Editing a minibinder against a pyridine nucleotide-disulfide oxidoreductase

The target, an Alteromonadales pyridine nucleotide-disulfide oxidoreductase or one domain of it: MEIISITDNYSVSGELNRNTIEKLANLGVGSLINVRPDGEEQGQMSSREYAAICQDFGLTYIHIPVTSGEYSDHIIAEFKLAIHGDLEQAKVHCVCRTGTRAVHLWALMNRASKTFEALNSLTTPKGYELIAIKEQFIHFCKKNR

The starting minibinder, 82 residues long: SEVERLLKELERLVKEAMRLLREAYRYGAVSEEDYEEVMLMYELAMERARRQRDKRLIKKYIRFMKAQIEVDKQLLEAVKKQ

This is the structural model for those sequences.
Amino acid sequence: MEIISITDNYSVSGELNRNTIEKLANLGVGSLINVRPDGEEQGQMSSREYAAICQDFGLTYIHIPVTSGEYSDHIIAEFKLAIHGDLEQAKVHCVCRTGTRAVHLWALMNRASKTFEALNSLTTPKGYELIAIKEQFIHFCKKNR
Amino acid sequence: SEVERLLKELERLVKEAMRLLREAYRYGAVSEEDYEEVMLMYELAMERARRQRDKRLIKKYIRFMKAQIEVDKQLLEAVKKQ
Repeated sequence: MEIISITDNYSVSGELNRNTIEKLANLGVGSLINVRPDGEEQGQMSSREYAAICQDFGLTYIHIPVTSGEYSDHIIAEFKLAIHGDLEQAKVHCVCRTGTRAVHLWALMNRASKTFEALNSLTTPKGYELIAIKEQFIHFCKKNR
Repeated sequence: SEVERLLKELERLVKEAMRLLREAYRYGAVSEEDYEEVMLMYELAMERARRQRDKRLIKKYIRFMKAQIEVDKQLLEAVKKQ
């Protein structure tokens, strides 16, 4: 499983196993955010399984089920809370099927501070292009400034 | 239970933070957009805490809400002095 650092404090991936979650905890990750709905694929790691493993290693676990491409104001607000609701400023890791939704939400959360082009330039070398959400990004910038 | 005790403490703090934020908005200390965004964040914190019932998460939100209350008090103090 490949862990992709987007910033010093935010990383993304596809599905993790117990050993990798333990490694994240040892590297200073304080919260694991799962944005994958349960039951997307047979045999996927469930939210309950993630929660149990996170409890074992002292990670805060947050589940925000997000269907690919379906990003609402409510989902973005939930994601902002998951990132900013921890005064310890611990590192955050976010999982979905491939990491793509995790990167999309991160980009949408940062729309007020950086342009779409600046964000895309940060994520493209890491294997995550933002073109699929460009119209949504523009929409949210006009709506929320 | 311990979860229930923590949820009641969080609820008390969220209600206080909401009250202070409404007052700050009434005095013009926060914009309508910021007021709506922060109020939603307070609501989501309580909702998520109740849904997940995770002691670690609730304790983090209690600390977070205590800090938010202090920020709101400082905003109110500043605008009332001017």

The site spans a target helix carrying H74, A77, E78, K80, L81 and G85, a target strand carrying T60 to I64, and nearby loops. The binder meets it with helices 2 and 3. Structures and shifts in binding all come from computation, and no experiment confirms them.

Each mutant is built on the parent, the best design so far, and its edits carry forward only if it is predicted to improve on that parent. Residues belong to the binder unless marked as the target's.

Q: Is there any binding benefit from R56->Q + Y61->R?

A: None. The pair is a large predicted liability. In the parent's helix 3, R56 lies against target G58, L59 and T60, and Y61 covers target L81 and G85. The mutant cannot be placed reliably. A charge beside nonpolar target L81 may be costly, but neither edit is tested alone.

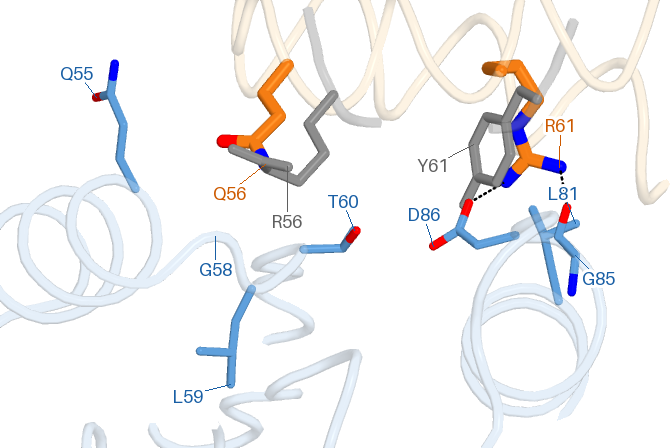
Y61->R and R56->Q near target T60, L81 and G85, with old side chains gray, new ones orange and target residues blue. In every panel, a dashed line is a polar contact in that particular model; the text goes by what most predictions agree on, which may be fewer bonds.

Q: Is the design a worse binder than the parent after R56->F + R63->T?

A: Yes, it is predicted to bind worse. F56 gives up arginine's hold on target G58 to T60. Further along helix 3, R63 forms a salt bridge with target E88, whereas short, neutral T63 only grazes target L87.

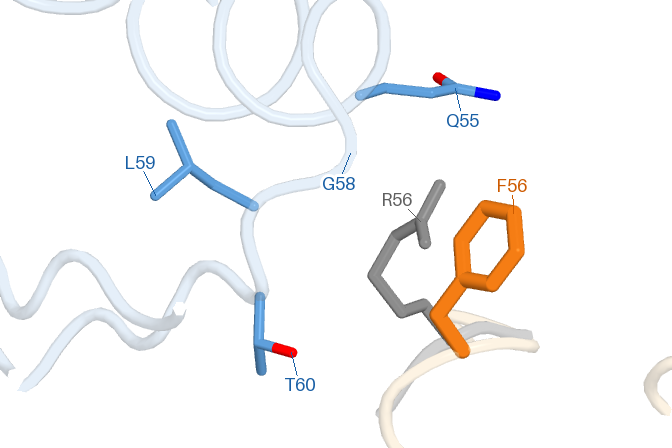
R56->F beside target G58, L59 and T60.

Q: Where does E33->W + F64->T + A67->Y land relative to the parent?

A: Below it, by prediction. On helix 2, W33 only brushes target N144, much as E33 does. On helix 3, Y67 keeps alanine's contact with target L87, while T64 trades ring packing on target G85 and L87 for a hydrogen bond to the target G85 backbone. Y61 also loses its packing, so reduced nonpolar cover may be the cost.

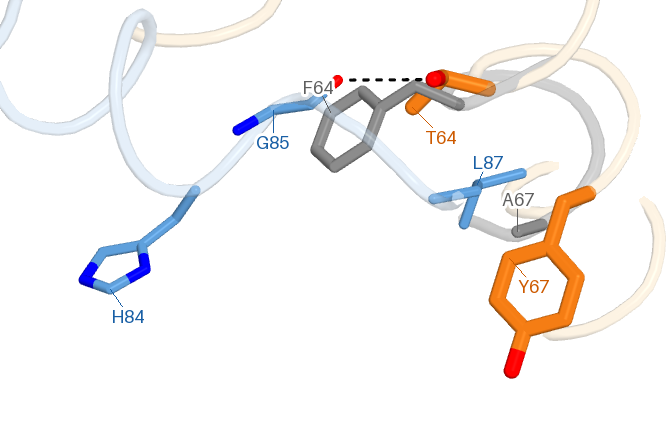
F64->T and A67->Y beside target H84, G85 and L87.

Q: Does L44->F + R48->I bring any binding benefit?

A: None. It is a severe liability in the model. On helix 2, F44 keeps leucine's contacts with target H74, A77 and E78. R48 reaches target I62, I64 and L81 and pairs with the charge of target E78, but I48 merely rests against that glutamate. Arginine's length and charge probably both matter.

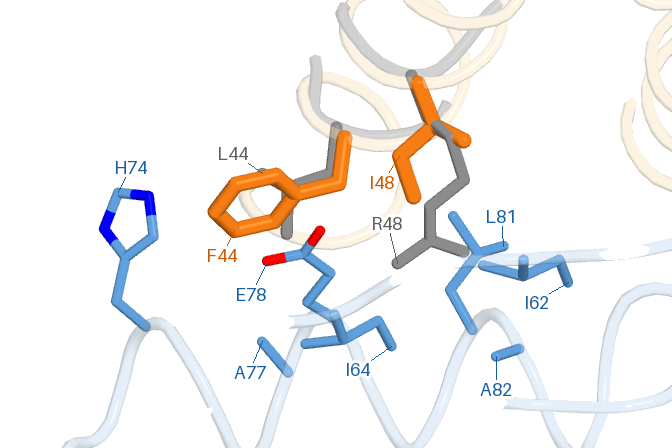
L44->F and R48->I among target I62, H74, E78 and L81.

Q: Does E33->M + L40->I + R63->A make a worse binder than the parent?

A: No, predicted binding is about the same, and the parent stays. M33 loses faint contacts with target N144 and R145, I40 on helix 2 touches target A77 more lightly than leucine, and A63 drops the salt bridge to target E88. That bridge appears dispensable.

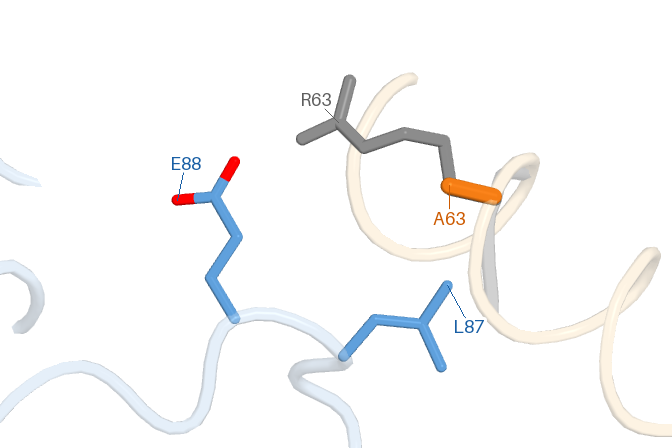
R63->A near target L87 and E88.

Q: Where does L44->V + R56->Y + K60->H stand against the parent?

A: Far below it, as computed. The shorter V44 keeps target E78 but misses target H74 and A77, and Y56 lets go of target G58 to T60. On helix 3, H60 finds the backbone of target G85 and D86, but loses lysine's hydrogen bond to target T60 and salt bridge to target D86.

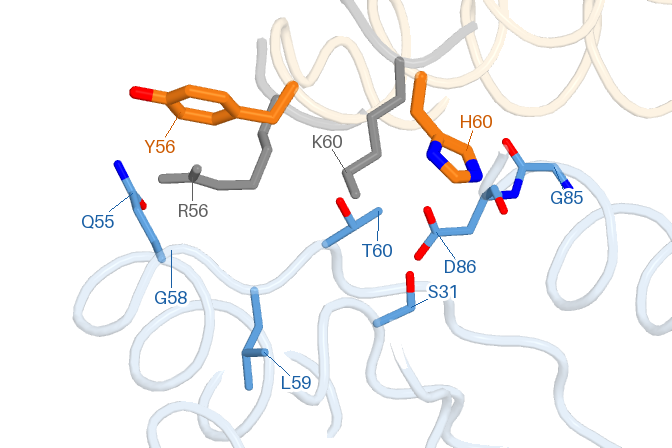
K60->H and R56->Y around target G58, T60, G85 and D86.

Q: Any binding benefit from L40->K + M41->K?

A: None. The predicted penalty is heavy. On helix 2 of the parent, L40 sits against target A77 and M41 skims target L81. The mutant has no convincing bound arrangement, perhaps because lysines suit neither this nonpolar patch nor the positive target K80 nearby.

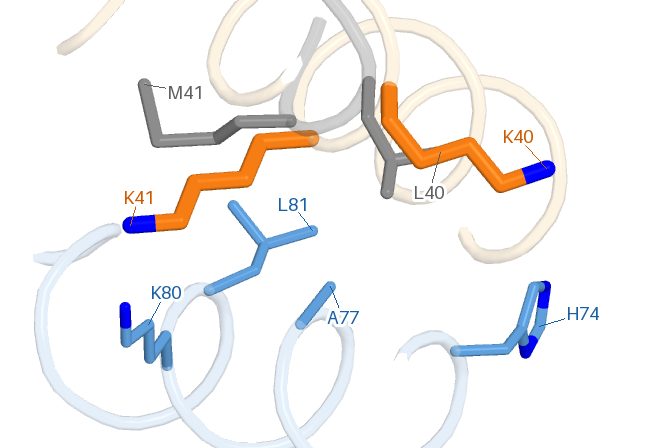
M41->K and L40->K, laid onto the parent's pose, near target A77, K80 and L81.

Q: Is binding worse than the parent's after R63->V + F64->I?

A: Yes, it is expected to be far worse. Neither new residue holds a steady contact, so the bridge to target E88 and the ring's packing on target G85 and L87 vanish. Since an earlier mutant tolerates losing R63, the missing ring is the likelier cause, though both replacements are also beta-branched and less suited to a helix.

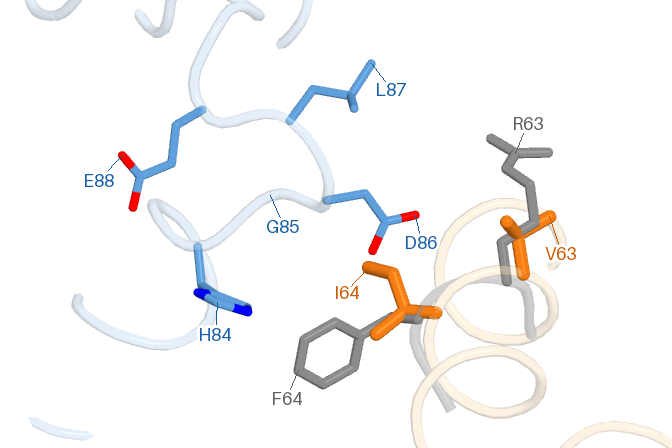
F64->I and R63->V beside target G85, L87 and E88.

Q: Where does K8->E + E33->S + L44->F land relative to the parent?

A: On par in the prediction, so the parent stays. Position 8 on helix 1 has no steady contact either way, and S33 remains a glancing neighbor of target N144. F44 again matches leucine on target H74, A77 and E78, which points to R48->I as the trouble in their earlier pairing.

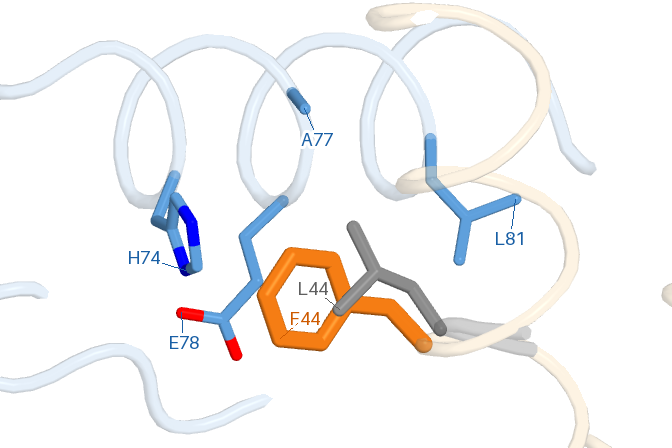
L44->F beside target H74, A77 and E78.

Q: Does binding gain anything from A45->E + R56->S + R63->N?

A: Nothing. The set is a major predicted liability, with no dependable placement. Small A45 on helix 2 fits against target L81, where a glutamate would probably bury its charge. The arginines that reach target G58 to T60 and target E88 go too, so the cause is not isolated.

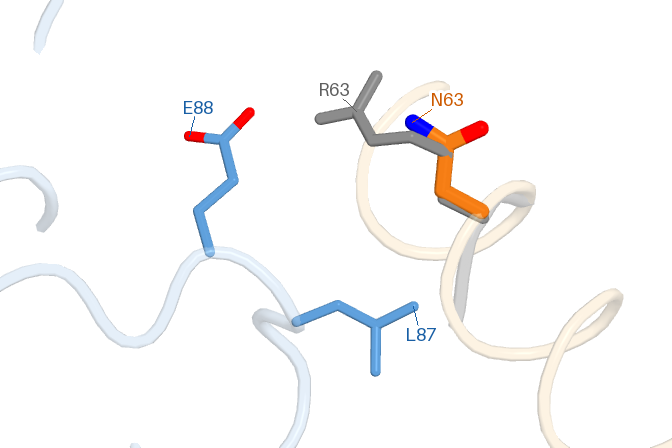
R63->N, laid onto the parent's pose, near target L87 and E88.

Q: Is E33->Y + R63->E + F64->N a worse binder than the parent?

A: Yes, much worse in the model. Y33 loses the faint touch on target N144 and R145, and E63 replaces the partner of target E88 with a like charge. N64 still meets target L87 but leaves target G85, again suggesting that the larger ring is useful.

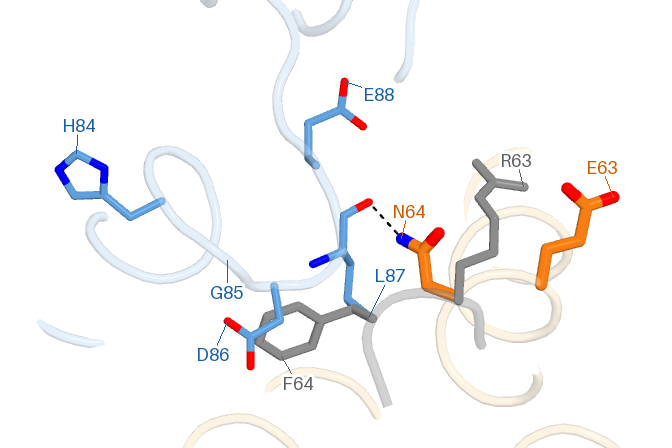
F64->N and R63->E near target G85, L87 and E88.

Q: Where does L44->A + A45->H + R56->Y sit relative to the parent?

A: Far below it, by prediction, and its bound position is uncertain. Alanine removes most of the side chain covering target H74, A77 and E78, histidine may crowd target L81, and tyrosine replaces the arginine along target G58 to T60. Any of these could contribute.

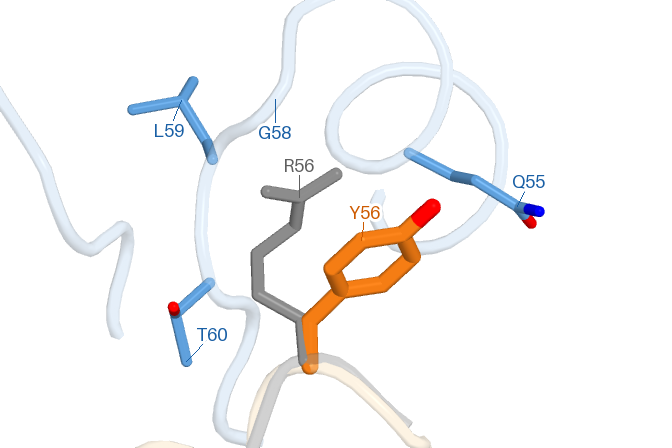
R56->Y, laid onto the parent's pose, beside target G58, L59 and T60.

Q: Is there any binding benefit from L40->R + R51->F + R56->Q?

A: None. The computed loss is large. R40 leaves target A77 to hydrogen-bond with target H74, F51 on helix 2 forfeits the salt bridge to target E78, and Q56 retains only target T60. L44 and A45 also lose target A77 and L81 respectively, and the new polar contacts apparently cannot compensate.

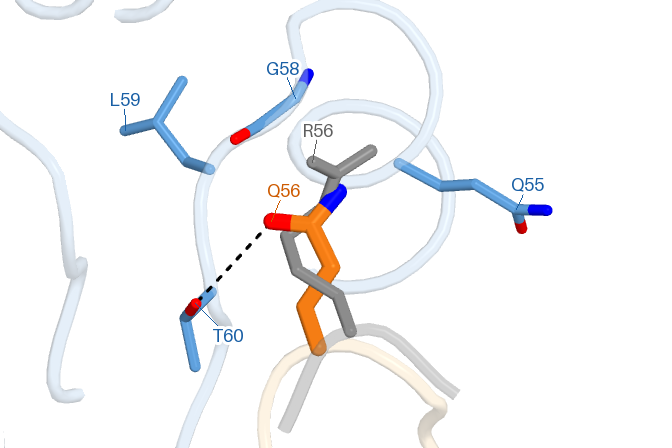
R56->Q beside target G58, L59 and T60.

Q: Is the design a worse binder than the parent after E33->W + Y61->F?

A: No, it is predicted to bind better, and it becomes the parent. Where E33 hardly reaches the target, the broad ring of W33 lies against target R111, K143 and N144. F61, lacking tyrosine's hydroxyl, keeps target L81 but not target G85. E37 gains a salt bridge to target R111, while R51 loses its bridge to target E78. W33 makes no such packing in its earlier mutant, so its value may depend on context, and neither edit earns sole credit.

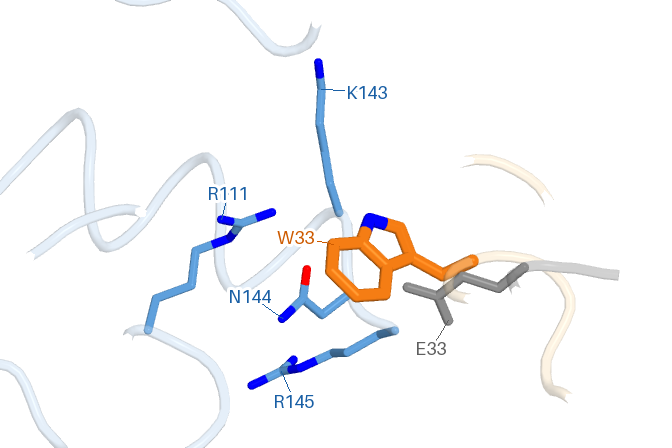
E33->W near target R111, K143 and N144.

Q: Where does M41->R + R51->K + K60->R land relative to this parent?

A: Far below it in the prediction, without a trustworthy pose. In the parent, M41 now nestles among target A77, K80 and L81, and K60 hydrogen-bonds to target S31 and the target A82 backbone. Arginine may be too polar for the first spot or too bulky for the second. R51 has no steady contact to lose.

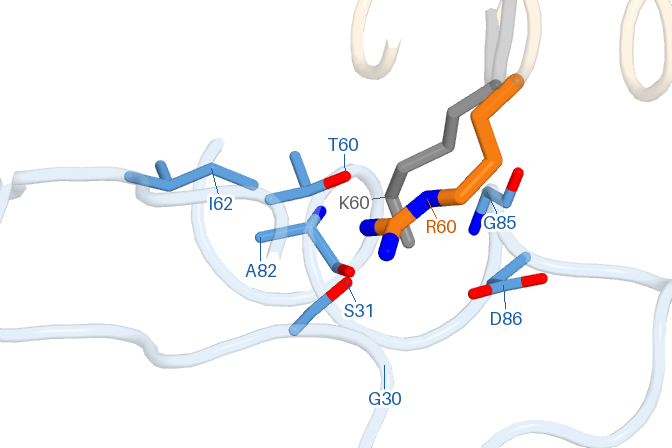
K60->R, laid onto the parent's pose, among target S31, A82, G85 and D86.

Q: Any binding benefit from W33->V + M41->F + R56->L?

A: None. The modelled cost is steep. V33 abandons target R111, K143 and N144, and E37 loses its bridge to target R111. F41 retains only target K80, suggesting that a rigid ring fits poorly there. L56 still touches target G58, but its side chain cannot make arginine's hydrogen bond to that backbone.

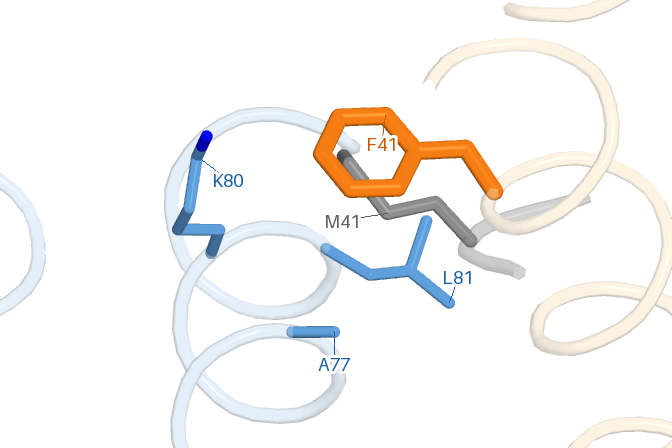
M41->F beside target A77, K80 and L81.

Q: Does E37->D + R48->Y make a worse binder than the parent?

A: Yes, far worse by prediction, and no reliable complex emerges. In the parent, E37 bridges to target K80 and R111, while R48 links target E78 with the target H63 backbone. Aspartate may fall short despite keeping the charge, and tyrosine cannot supply arginine's salt bridge.

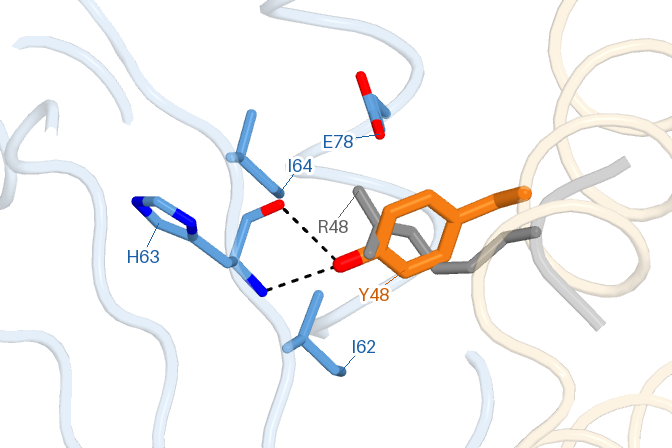
R48->Y near target I62, H63 and E78.

Q: Where does L40->E + M41->V + F61->L stand against the parent?

A: Far below it, as computed, with the docking left unresolved. The parent's L40, M41 and F61 together cover target H74, A77, K80 and L81. Adding a charge while shrinking the other side chains plausibly undermines this largely nonpolar core.

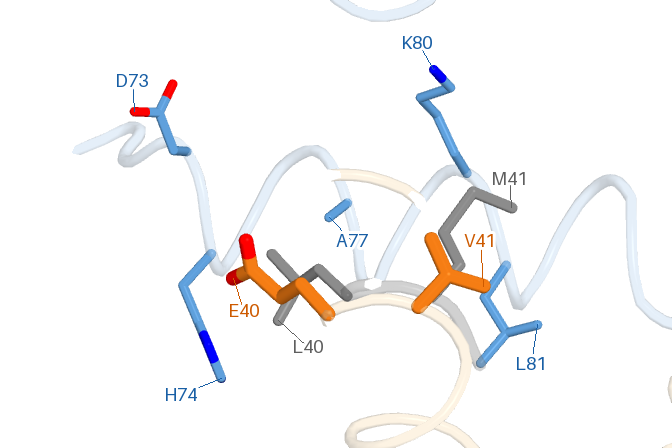
M41->V and L40->E near target H74, A77, K80 and L81.

Q: Is there any binding benefit from M41->I + R50->E + L57->V?

A: Yes, a predicted benefit, and the edits are kept. I41 preserves methionine's packing with target A77, K80 and L81. Position 50 on helix 2 has no steady contact before or after. On helix 3, the smaller V57 keeps target T60 but releases target I62, which F61 picks up, and R56 regains target T60. The fit may be snugger, but the contacts do not show which edit helps.

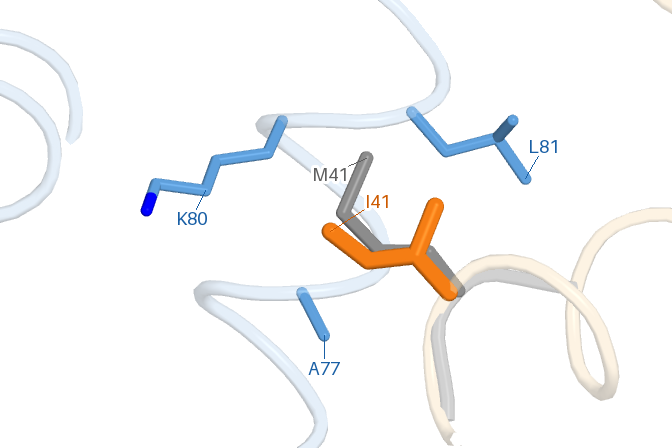
M41->I beside target A77, K80 and L81.

The best design overall, predicted to bind better than the start, carries E33->W + M41->I + R50->E + L57->V + Y61->F: SEVERLLKELERLVKEAMRLLREAYRYGAVSEWDYEEVMLIYELAMERAERQRDKRVIKKFIRFMKAQIEVDKQLLEAVKKQ

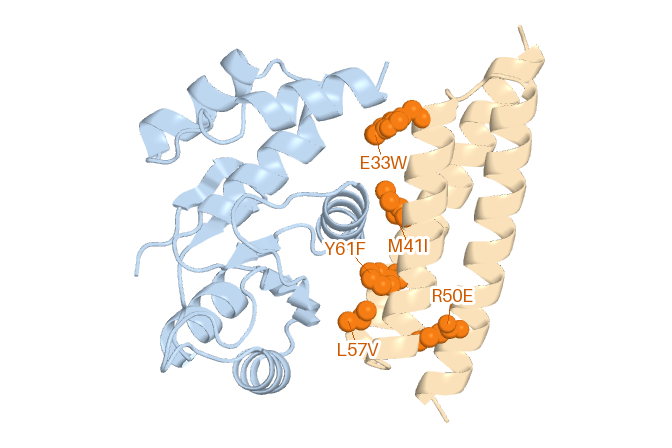
The whole final complex, with the target pale blue, the binder pale orange and side chains that differ from the start as orange spheres.

The predictions favor a nonpolar face over target A77 and L81: leucine or isoleucine at 40, isoleucine or methionine at 41, leucine or phenylalanine at 44, and a small alanine at 45. They also favor aromatic rings, with F61 on target I62 and L81, F64 on target L81, H84 and G85, and, alongside those, W33 against target R111, K143 and N144.

Around that core, the preferred designs keep long charged side chains: E37 for target K80 and R111, R48 for target E78 and the strand backbone, and K60 for target S31 and A82. Every mutant replacing R56 fares worse, though always with other edits present, whereas position 63 looks more forgiving. The predictions argue against charges at 40, 41 or 45, replacing R48, and removing the ring at 64.